Researcher: The target is a cysteine desulfurase from Lacticaseibacillus, possibly one domain of it. We start from an antibody Fv, with heavy chain HC and light chain LC, each numbered sequentially.

Target sequence: MALTETVKVLGDSKTYKLSPNVKRYTLMDTGFMRTKNGGFQMERALDPNSPFTSANKLRITVSKDLDKFSMSVTTANGLRAVDIFKSDKTAANVEQYNYVLENLLERQVLAVVD
Starting Fv: VH: QVQLQQSDAELVKPGASVKISCKASGYSSFFEQMHWAKQKPEQGLEWIGYIDLESGITKYNEKFKGKATLTADKSSSTAYMQLNSLTSEDSAVYFCKRTFRHHWGQGTTLTVSS VL: DIQMTQSPASLSVSVGETVTITCRASENIEEGLAWYQQKQGKSPQLLVYAASELKDGVPSRFSGSGSGTQYSLKINSLQSEDFGSYYCQHSYDYPLTFGGGTRLEIK

In silico complex, binder last:
Amino acid sequence: MALTETVKVLGDSKTYKLSPNVKRYTLMDTGFMRTKNGGFQMERALDPNSPFTSANKLRITVSKDLDKFSMSVTTANGLRAVDIFKSDKTAANVEQYNYVLENLLERQVLAVVD
Amino acid sequence: QVQLQQSDAELVKPGASVKISCKASGYSSFFEQMHWAKQKPEQGLEWIGYIDLESGITKYNEKFKGKATLTADKSSSTAYMQLNSLTSEDSAVYFCKRTFRHHWGQGTTLTVSS
Amino acid sequence: DIQMTQSPASLSVSVGETVTITCRASENIEEGLAWYQQKQGKSPQLLVYAASELKDGVPSRFSGSGSGTQYSLKINSLQSEDFGSYYCQHSYDYPLTFGGGTRLEIK
């Protein structure tokens, strides 16, 4: 997935950017891990406690210079984008996704694009 | 307001195991990494590891692998640290710390004595 | 593992003086550093994160600075409540190691 200045997740109504105040400390503090390329990546299963379903996951990747990122929701193996907003069957995924995004906004990792 | 309440001080014999709890009060955060640290008298702080309270994902300092096991109960917002095969070197104050707002528990004193 | 060398180990000073505590990392930690204050018998409290960002509610007489491998905490016009121990901790990569600490005592 290409890193860009703004991101809109498949099916979401909001477009996001990196907060102008984003810090490497805060990325580590919010669950990101450093990648071999010097950037940062987090993955979060959106329904990890269901033993009978594959968990859709949120993946966020931030460039080492904190100027570009990618964000997507995929199947558990990461190979296919999932529109979690399309069906009531993924309502729990949407709840978890929104909670994650709200936290990243509060911590000044991301900001909403007007 | 979120507070971290740790279990009471423990006095145990060498070779035993102990399980220290750390309960977060208030609404639980899904970004809530619960970190654990060890502090011996006249010695500094050592980072043990973390557990993500939502996903159960753990990360350990290699020094404490096999000594410490981190678990969590998402429904009660409680993190646990089990320490096995206790020796006098394990006598210390153990702290939990949440990433959100950087609150620390009050500490749990463990004394391993024959 | 990234090692944090903190100095001095102890310092005896008077109220009103200015104090500087340093931490040196064994490799570049890219400003991924926090400073904590710990009073006797209490839990550590965050003062500074991201090397230079003051946590809300911390008095402005505290300031953090540094980059790369060299970091400092400065306390201007020291107050009686500032005595205690101070620790740095990096957040660059796991394990998240602490400095050895600085005990700040009243002269």
């Amino acid at each position: 997935m290409a890193l860009t200045e703004t991101v809109k997740v498949l099916g979401d109504s909001k477009t996001y950017k990196l907060s102008p105040n984003v810090k490497r400390y805060t990325l580590m503090d919010t669950g990101f891990m450093r990648t071999k390329n010097g950037g940062f990546q987090m993955e979060r299963a959106l329904d990890p406690n269901s033993p009978f379903t594959s968990a859709n996951k949120l993946r966020i990747t931030v460039s080492k210079d904190l100027d570009k990122f990618s964000m997507s929701v995929t199947t558990a193996n990461g190979l296919r984008a999932v529109d979690i907003f399309k069906s009531d069957k993924t309502a729990a995924n949407v709840e978890q996704y929104n909670y994650v995004l709200e936290n990243l906004l509060e911590r000044q990792v991301l900001a909403v694009v007007d | 307001q979120v507070q971290l309440q740790q279990s009471d001080a423990e006095l145990v014999k060498p070779g035993a195991s102990v399980k220290i709890s750390c309960k977060a009060s208030g609404y639980s955060s899904f970004f809530e990494q619960m970190h654990w640290a060890k502090q011996k008298p006249e010695q500094g702080l050592e980072w043990i590891g973390y557990i993500d309270l939502e996903s159960g994902i753990t990360k350990y300092n290699e020094k404490f692998k096999g000594k410490a096991t981190l678990t969590a109960d998402k429904s009660s917002s409680t993190a646990y640290m089990q320490l096995n095969s206790l020796t006098s070197e394990d006598s210390a104050v153990y702290f939990c710390k949440r990433t959100f707002r950087h609150h620390w528990g009050q500490g749990t004193t463990l004394t391993v004595s024959s | 593992d990234i090692q944090m060398t903190q100095s001095p180990a102890s310092l005896s000073v008077s109220v009103g003086e200015t104090v500087t505590i340093t931490c040196r990392a064994s490799e570049n930690i890219e400003e991924g550093l926090a400073w904590y204050q710990q009073k006797q018998g209490k839990s550590p409290q965050l003062l500074v994160y991201a090397a230079s960002e003051l946590k809300d509610g911390v008095p402005s007489r505290f300031s953090g600075s540094g980059s790369g491998t060299q970091y400092s905490l400065k306390i201007n016009s020291l107050q009686s409540e500032d005595f205690g121990s101070y620790y740095c901790q990096h957040s660059y990569d796991y394990p998240l190691t602490f400095g050895g600490g600085t005990r700040l005592e009243i002269k």

Modeller: Everything here, structures and outcomes alike, is computed rather than measured: the rankings are in silico predictions of binding, taken from a model's own score for the interface.

Researcher: The first step makes two substitutions in CDR-H1, HC F30S and HC Q33Y. How does the pair fare?

Modeller: It ranks lower than the starting design, which stays the incumbent. In the start, HC Phe30 packs against target Val100 and HC Gln33 against target Gly31. Afterwards Ser30 only grazes target Tyr99, Tyr33 makes slight contact with target Gly31 and Arg44, and the pose shifts. The probable reason is that both packing contacts are lost together.

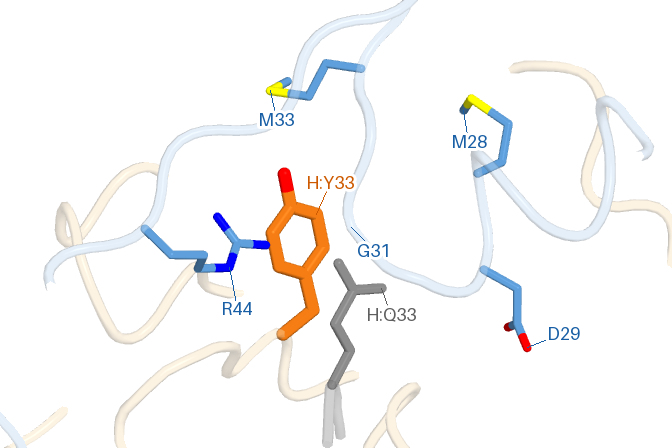
HC Q33Y near target Gly31, Met33 and Arg44, with the old side chain in gray, the new one in orange and the target's residues in blue. Here and below, any dashes link polar atoms that lie close in one sampled model; the text counts only contacts that most of the models share.

Researcher: The next step goes back to the incumbent and pairs HC H102V, in CDR-H3, with LC D93E, in CDR-L3. What changes?

Modeller: The pair is expected to hurt binding badly, so neither substitution is kept. HC His102 hydrogen bonds to target Asp29 in the incumbent, while LC Asp93 lightly touches target Met28. With the variant, the model doesn't settle on a pose it trusts, so there are no new contacts to read. Valine's side chain cannot hydrogen bond, which may be part of the problem, but the share due to D93E is unknown.

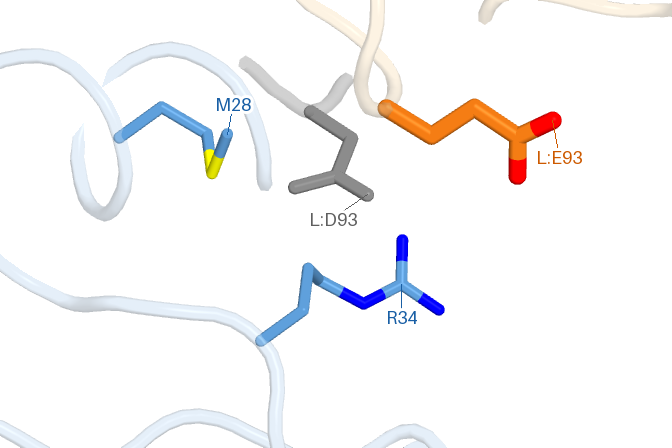
LC D93E, with target Met28 and Arg34.

Researcher: Now HC F30Y, with LC L33V in CDR-L1. Does tyrosine do at position 30 what phenylalanine does?

Modeller: The pair ranks about level with the incumbent, which stays in place. The contacts do change, though. Phe30's packing on target Val100 gives way to packing on target Pro48 and Gln96, plus a hydrogen bond from Tyr30's backbone to target Arg44. LC Leu33 has no steady target contact, and Val33 just brushes target Tyr25. It looks like a fair exchange of one set of contacts for another.

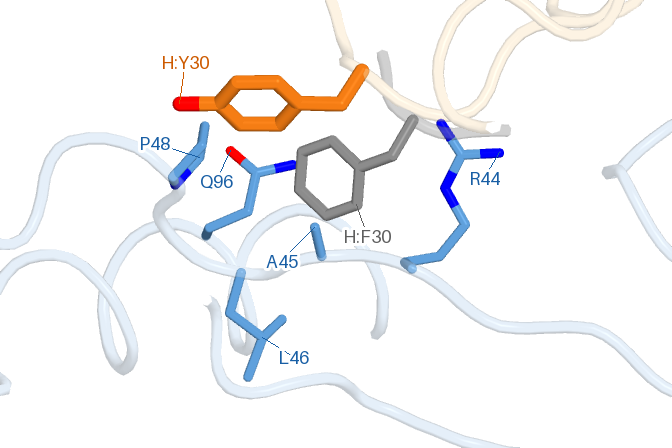
HC F30Y beside target Arg44, Pro48 and Gln96, with the old binder laid onto the new pose.

Researcher: The following step stays on the light chain: LC G32S in CDR-L1 and LC Y49G in the framework. What is the verdict?

Modeller: A large predicted loss of binding, and the incumbent stands. Gly32 has only slight contact with target Tyr25, and Tyr49 has no steady target contact at all. The variant gives no reliable pose. The contacts don't explain so steep a fall, nor do they show which substitution matters more.

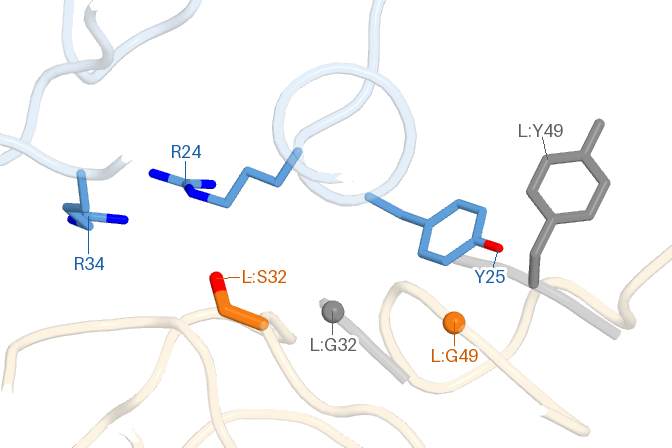
LC G32S and LC Y49G near target Arg24, Tyr25 and Arg34.

Researcher: Next come HC F31H, in CDR-H1, and LC Y92L, in CDR-L3. How do they rank?

Modeller: No real difference from the incumbent, so they are not carried forward. Phe31 hardly meets target Arg44, whereas His31 packs on target Arg44, Tyr99 and Val100, hydrogen bonds to target Gln96, and bonds to Arg44 through its backbone. HC Glu54 also comes to pack on target Pro48. On the other side, LC Tyr92's backbone hydrogen bond to target Arg34 disappears, leaving Leu92 with light touches on target Met28 and Arg34. With the pose shifted, gains on the heavy chain may be offsetting losses on the light chain.

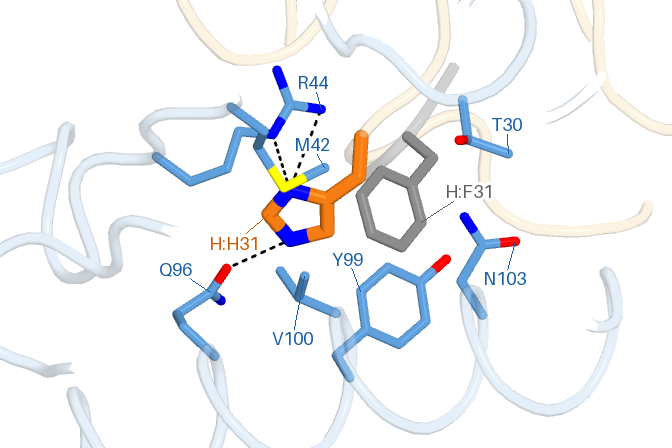
HC F31H, with target Arg44, Gln96, Tyr99 and Val100.

Researcher: The same heavy-chain position again: HC F31I, this time with LC S91G in CDR-L3. Is isoleucine tolerated?

Modeller: Not in this pairing: it ranks far lower, and the incumbent is unchanged. Beforehand, Phe31 touches target Arg44 lightly and LC Ser91 does the same to target Tyr25 and Met28. No dependable pose comes back for the variant. Such slight starting contacts don't account for the size of the drop, and the two substitutions can't be separated.

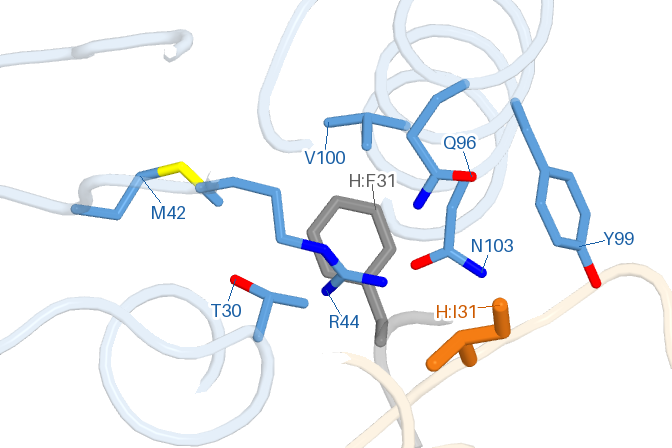
HC F31I, laid onto the earlier design's pose, near target Arg44, Tyr99 and Val100.

Researcher: Then two aromatics go in, HC S55Y in CDR-H2 and LC D93F in CDR-L3. What happens?

Modeller: Binding is predicted to diminish sharply, and both are dropped. Ser55 has no steady contact with the target, and LC Asp93 only skims target Met28. The model again offers no pose worth reading. Both new side chains are much bulkier than the old ones, so crowding is a reasonable guess, though not one the contacts can confirm.

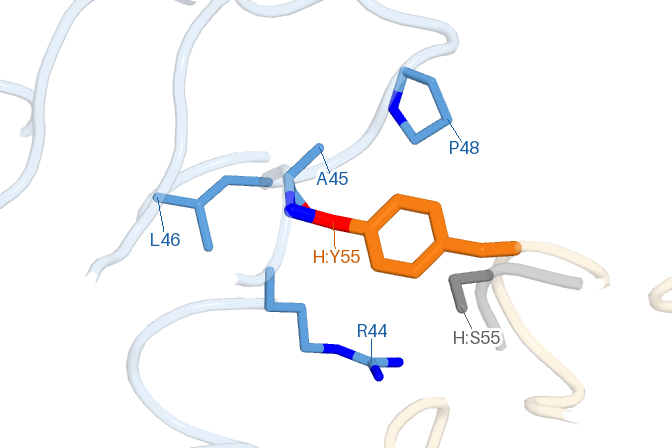
HC S55Y, with target Arg44, Ala45, Leu46 and Pro48.

Researcher: Another step at HC position 31: HC F31Y, joined by LC Y49F. Better or worse than the incumbent?

Modeller: Worse, by a plain margin, so the incumbent remains. Oddly, the contacts look richer. Tyr31 gains a backbone hydrogen bond to target Arg44, LC Phe49 packs on target Tyr25, and HC Ser29 hydrogen bonds to target Gln96. Nothing in that list explains the lower rank.

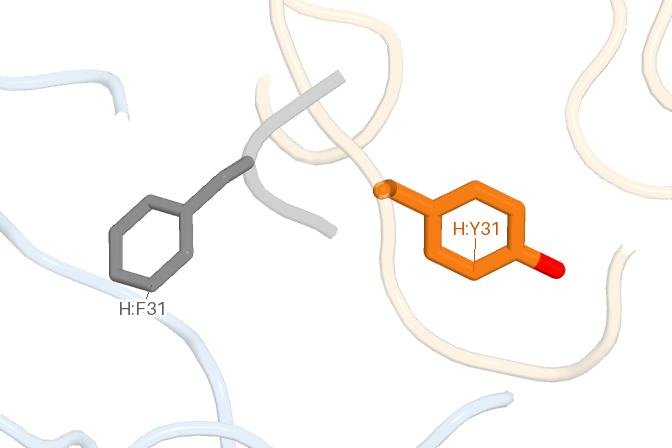
HC F31Y, with the old binder laid onto the new pose and no target residue close enough to be drawn.

Researcher: What about HC S28A, at the start of CDR-H1, together with LC Y92W?

Modeller: This pair is expected to hurt binding, and it is not kept. Ala28 loses Ser28's light touch on target Tyr99. LC Trp92 keeps the backbone hydrogen bond to target Arg34 and adds packing on target Arg24 and Arg34. HC Phe31 now packs on target Arg44, and HC His102 on target Asp29. The visible gains outnumber the losses, so the contacts leave this result unexplained.

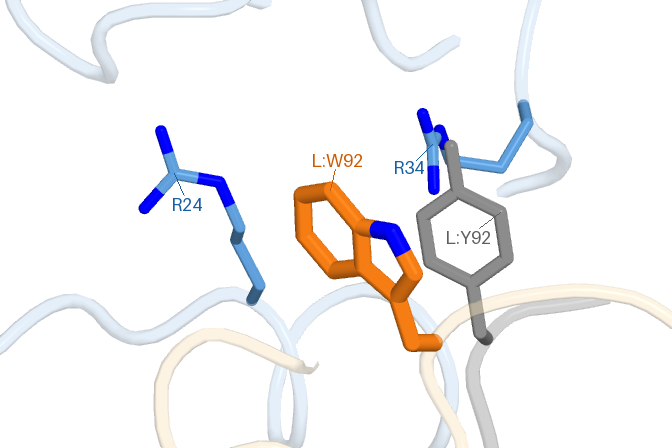
LC Y92W beside target Arg24 and Arg34.

Researcher: The next step enlarges two light-chain residues, with LC A50F in CDR-L2 and LC D93L in CDR-L3. What is predicted?

Modeller: A severe drop, leaving the incumbent where it was. Ala50 packs on target Tyr25 in the incumbent, and Asp93 has its slight contact with target Met28. No confident arrangement emerges for the variant. Phenylalanine is far larger than alanine and may not fit against Tyr25, but D93L changes at the same time and could be just as responsible.

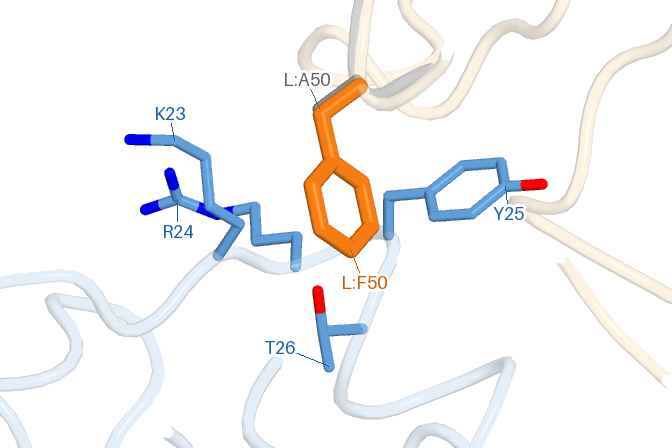
LC A50F, laid onto the earlier design's pose, near target Lys23, Arg24 and Tyr25.

Researcher: Now two heavy-chain substitutions: HC S28F in CDR-H1 and HC E54Q in CDR-H2. Where do they land?

Modeller: They are predicted to boost binding, and both are carried forward in a new incumbent. Ser28 barely reached target Tyr99, but Phe28 packs on both Gln96 and Tyr99 of the target. Gln54 keeps Glu54's packing on target Arg44, adds packing on target Ala45, and its side chain hydrogen bonds to Ala45's backbone. HC Phe30 also packs on target Pro48. The extra contact area is a likely reason, with the credit shared between the two.

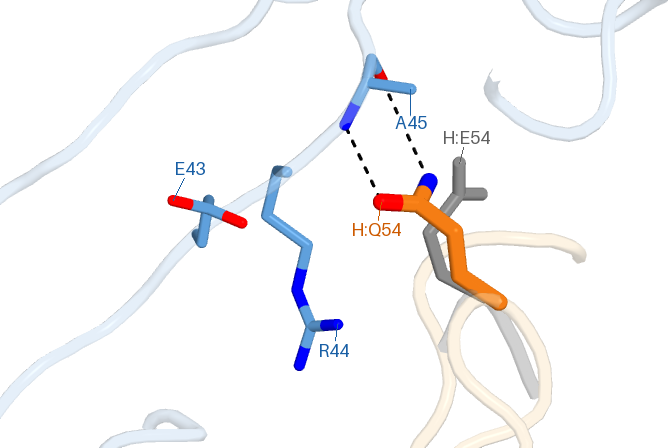
HC E54Q near target Glu43, Arg44 and Ala45, with the old binder laid onto the new pose.

Researcher: On that new incumbent, the step is HC F31W plus HC S55T. Does the larger aromatic find more to hold?

Modeller: No, the pair ranks lower and is set aside. In this incumbent Phe31 packs on target Arg44, Gln96, Tyr99 and Val100, but Trp31 keeps only Arg44 and Val100. Ser55's faint contact with target Met33 becomes an equally faint one with target Phe52. As the pose shifts, LC Tyr49 and Ser91 pack on target Tyr25 and LC Glu53 on target Lys23. In return, HC Phe28 loses Gln96, HC Gln33 loses Gly31 and HC Ile57 loses Met33. The heavy chain's losses probably outweigh the light chain's gains.

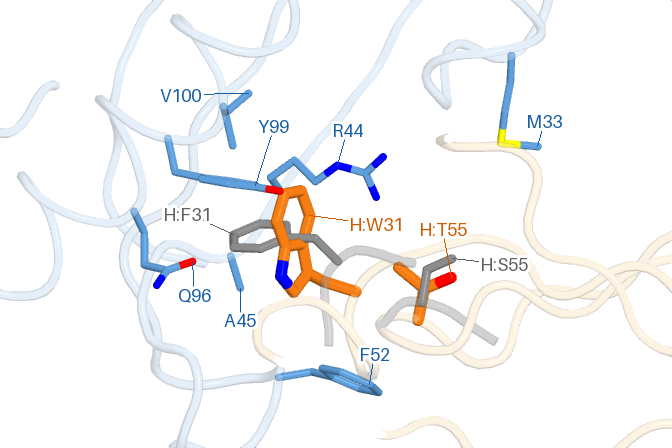
HC F31W and HC S55T, with target Met33, Arg44, Phe52, Tyr99 and Val100.

Researcher: Next, HC Q33F is combined with LC S91M. One removes a polar side chain that faces the target. What does the model say?

Modeller: The combination ranks higher, and both substitutions join the incumbent. Phe33 still packs on target Gly31 but gives up the hydrogen bond Gln33's side chain made to Gly31's backbone. LC Met91 turns light touches into packing on target Tyr25 and Met28. The pose moves, so LC Glu30 forms salt bridges with target Arg24 and Arg34, and LC Ala34 packs on Tyr25. The cost is HC Tyr27's hydrogen bond to target Glu95 and HC Phe28's packing on Gln96 and Tyr99. The new light-chain contacts, including paired opposite charges, plausibly more than repay that.

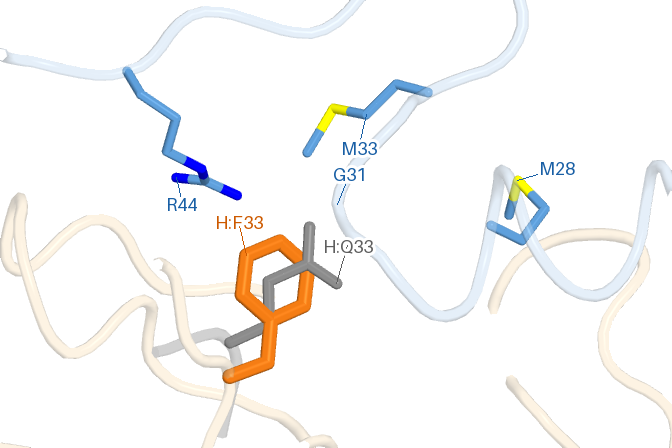
HC Q33F near target Met28, Gly31, Met33 and Arg44.

Researcher: Back to the light chain with LC L33I and LC Y49N. Can asparagine stand in for tyrosine here?

Modeller: It seems not: the pair is expected to hurt a great deal, and the incumbent holds. Tyr49 packs on target Tyr25, while Asn49 hydrogen bonds to target Tyr25 and Asp29. Ile33 loses Leu33's slight contact with Tyr25. In the shifted pose, HC Phe33 and Ile57 pack on target Met33 and LC Glu31 pairs with target Lys23. However, LC Glu30's salt bridge to Arg34, LC Ala34's packing on Tyr25 and HC Phe31's packing on Val100 all go. Weaker packing around Tyr25 is a likely contributor.

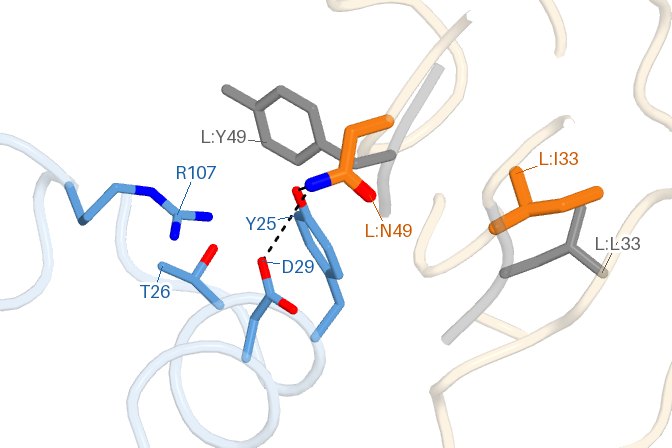
LC Y49N and LC L33I, with target Tyr25 and Asp29.

Researcher: Then neighbouring substitutions in CDR-H1, HC F30T and HC F31L. Two aromatics leave at once. What follows?

Modeller: Binding is predicted to improve, and both are carried into the incumbent. Phe30 has no steady contact by this stage, whereas Thr30 packs on target Tyr99 and its backbone hydrogen bonds to target Arg44. Phe31 packs on target Arg44, Val100 and Asn103; Leu31 keeps all three and adds Met42 and Leu104. HC Phe100 also packs on target Glu106 and Arg107, and LC Tyr94 on target Met33. Leucine's greasy side chain probably suits Met42, Val100 and Leu104. That can't be the whole story, since isoleucine is greasy too and came with a large drop, albeit in another background and with another partner.

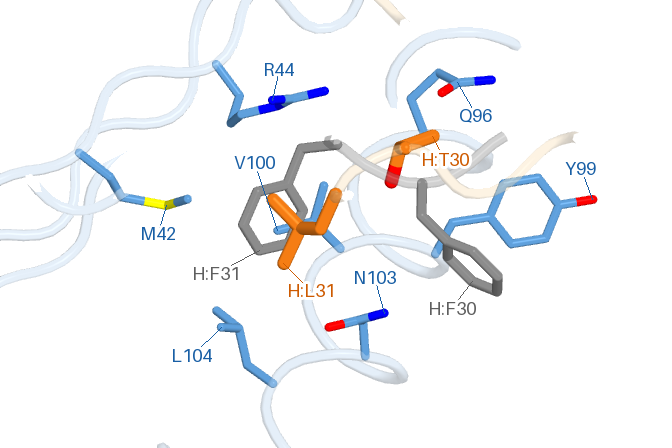
HC F31L and HC F30T near target Met42, Arg44, Tyr99, Val100 and Leu104.

Researcher: The next step tries HC T99M in CDR-H3 with LC S52T in CDR-L2. Any movement?

Modeller: Practically none, so the incumbent stays. Thr99's light contacts with target Asp29 and Arg107 become packing on target Gly31, and LC position 52 has no steady contact either way. HC Leu31 gains Tyr99, and HC Phe33 and Tyr50 gain Met33. Against that, Thr30 loses Tyr99, Leu31 loses Leu104 and Phe100 loses Glu106. Gains and losses appear to balance.

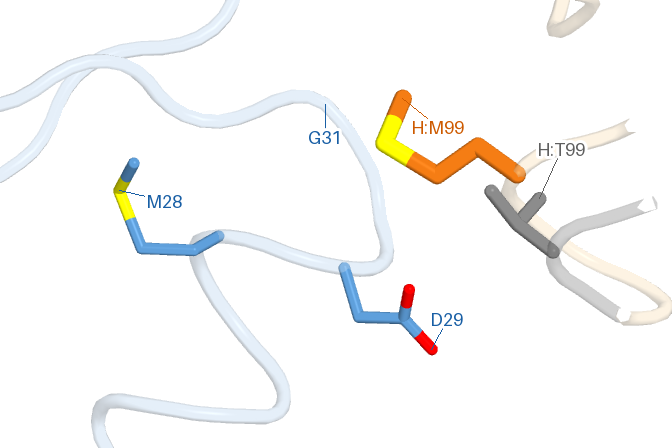
HC T99M, with target Met28, Asp29 and Gly31.

Researcher: And HC T99M again, now with HC I57K in CDR-H2?

Modeller: Once more the rank is about the same, and neither is adopted. Met99 packs on target Asp29 this time, while position 57 lacks a steady target contact before and after. HC Phe33 and Tyr50 pack on target Met33 and HC Gln54 on Ala45, but the same three contacts of Thr30, Leu31 and Phe100 are lost. Again, the exchange looks even.

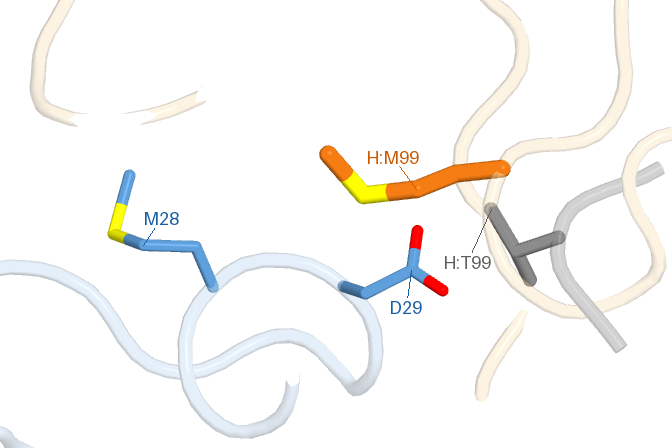
HC T99M near target Met28 and Asp29.

Researcher: So which design comes out on top?

Modeller: The one completed by F30T and F31L. It carries HC S28F, F30T, F31L, Q33F and E54Q with LC S91M, and it ranks far higher than the start.

Best-ranked Fv: VH: QVQLQQSDAELVKPGASVKISCKASGYFSTLEFMHWAKQKPEQGLEWIGYIDLQSGITKYNEKFKGKATLTADKSSSTAYMQLNSLTSEDSAVYFCKRTFRHHWGQGTTLTVSS VL: DIQMTQSPASLSVSVGETVTITCRASENIEEGLAWYQQKQGKSPQLLVYAASELKDGVPSRFSGSGSGTQYSLKINSLQSEDFGSYYCQHMYDYPLTFGGGTRLEIK

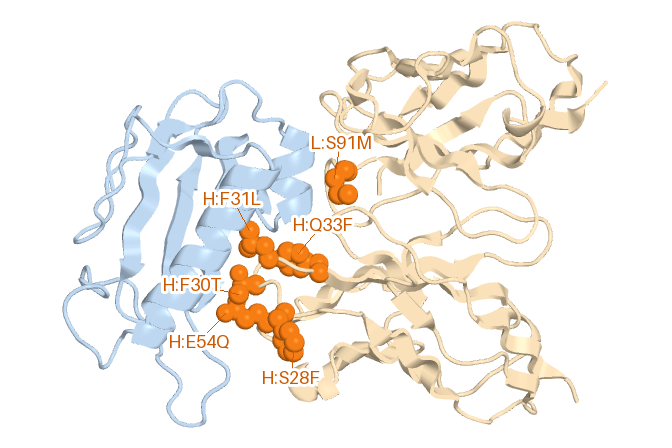
The whole final complex, with the target in pale blue, the binder in pale orange and the side chains that differ from the start as orange spheres.

Researcher: What, then, does this target want from a binder?

Modeller: The predictions favor a heavy chain that packs on the target's Val100 to Leu104 helix and the strand around Arg44. Leucine at HC31 does this best here. Tyrosine and tryptophan rank lower, histidine level and isoleucine far lower, each alongside another change. Phenylalanine at HC33, threonine at HC30 and glutamine at HC54 belong to pairs that rank higher, so their separate worth is unproven. So does phenylalanine at HC28, though its packing later disappears.

On the light chain, target Tyr25 wants close, mostly nonpolar company: methionine at LC91, alanine at LC34 and LC50, and tyrosine at LC49. All three replacements at LC49 came with losses, as did the bulky phenylalanine at LC50.

Charge should be matched. In the final model HC Asp52 pairs with target Arg44, LC Glu30 with Arg24 and Arg34, LC Glu53 with Lys23, and HC Arg101 with Glu106. None of these four was varied, so keeping them is an inference from the contacts.

As for what to avoid, larger residues at LC93 coincide with a large drop all three times, and larger ones at HC55 with a drop both times, always with a partner change. Keeping HC His102 also looks prudent. HC99 seems more forgiving, since methionine there ranks level twice.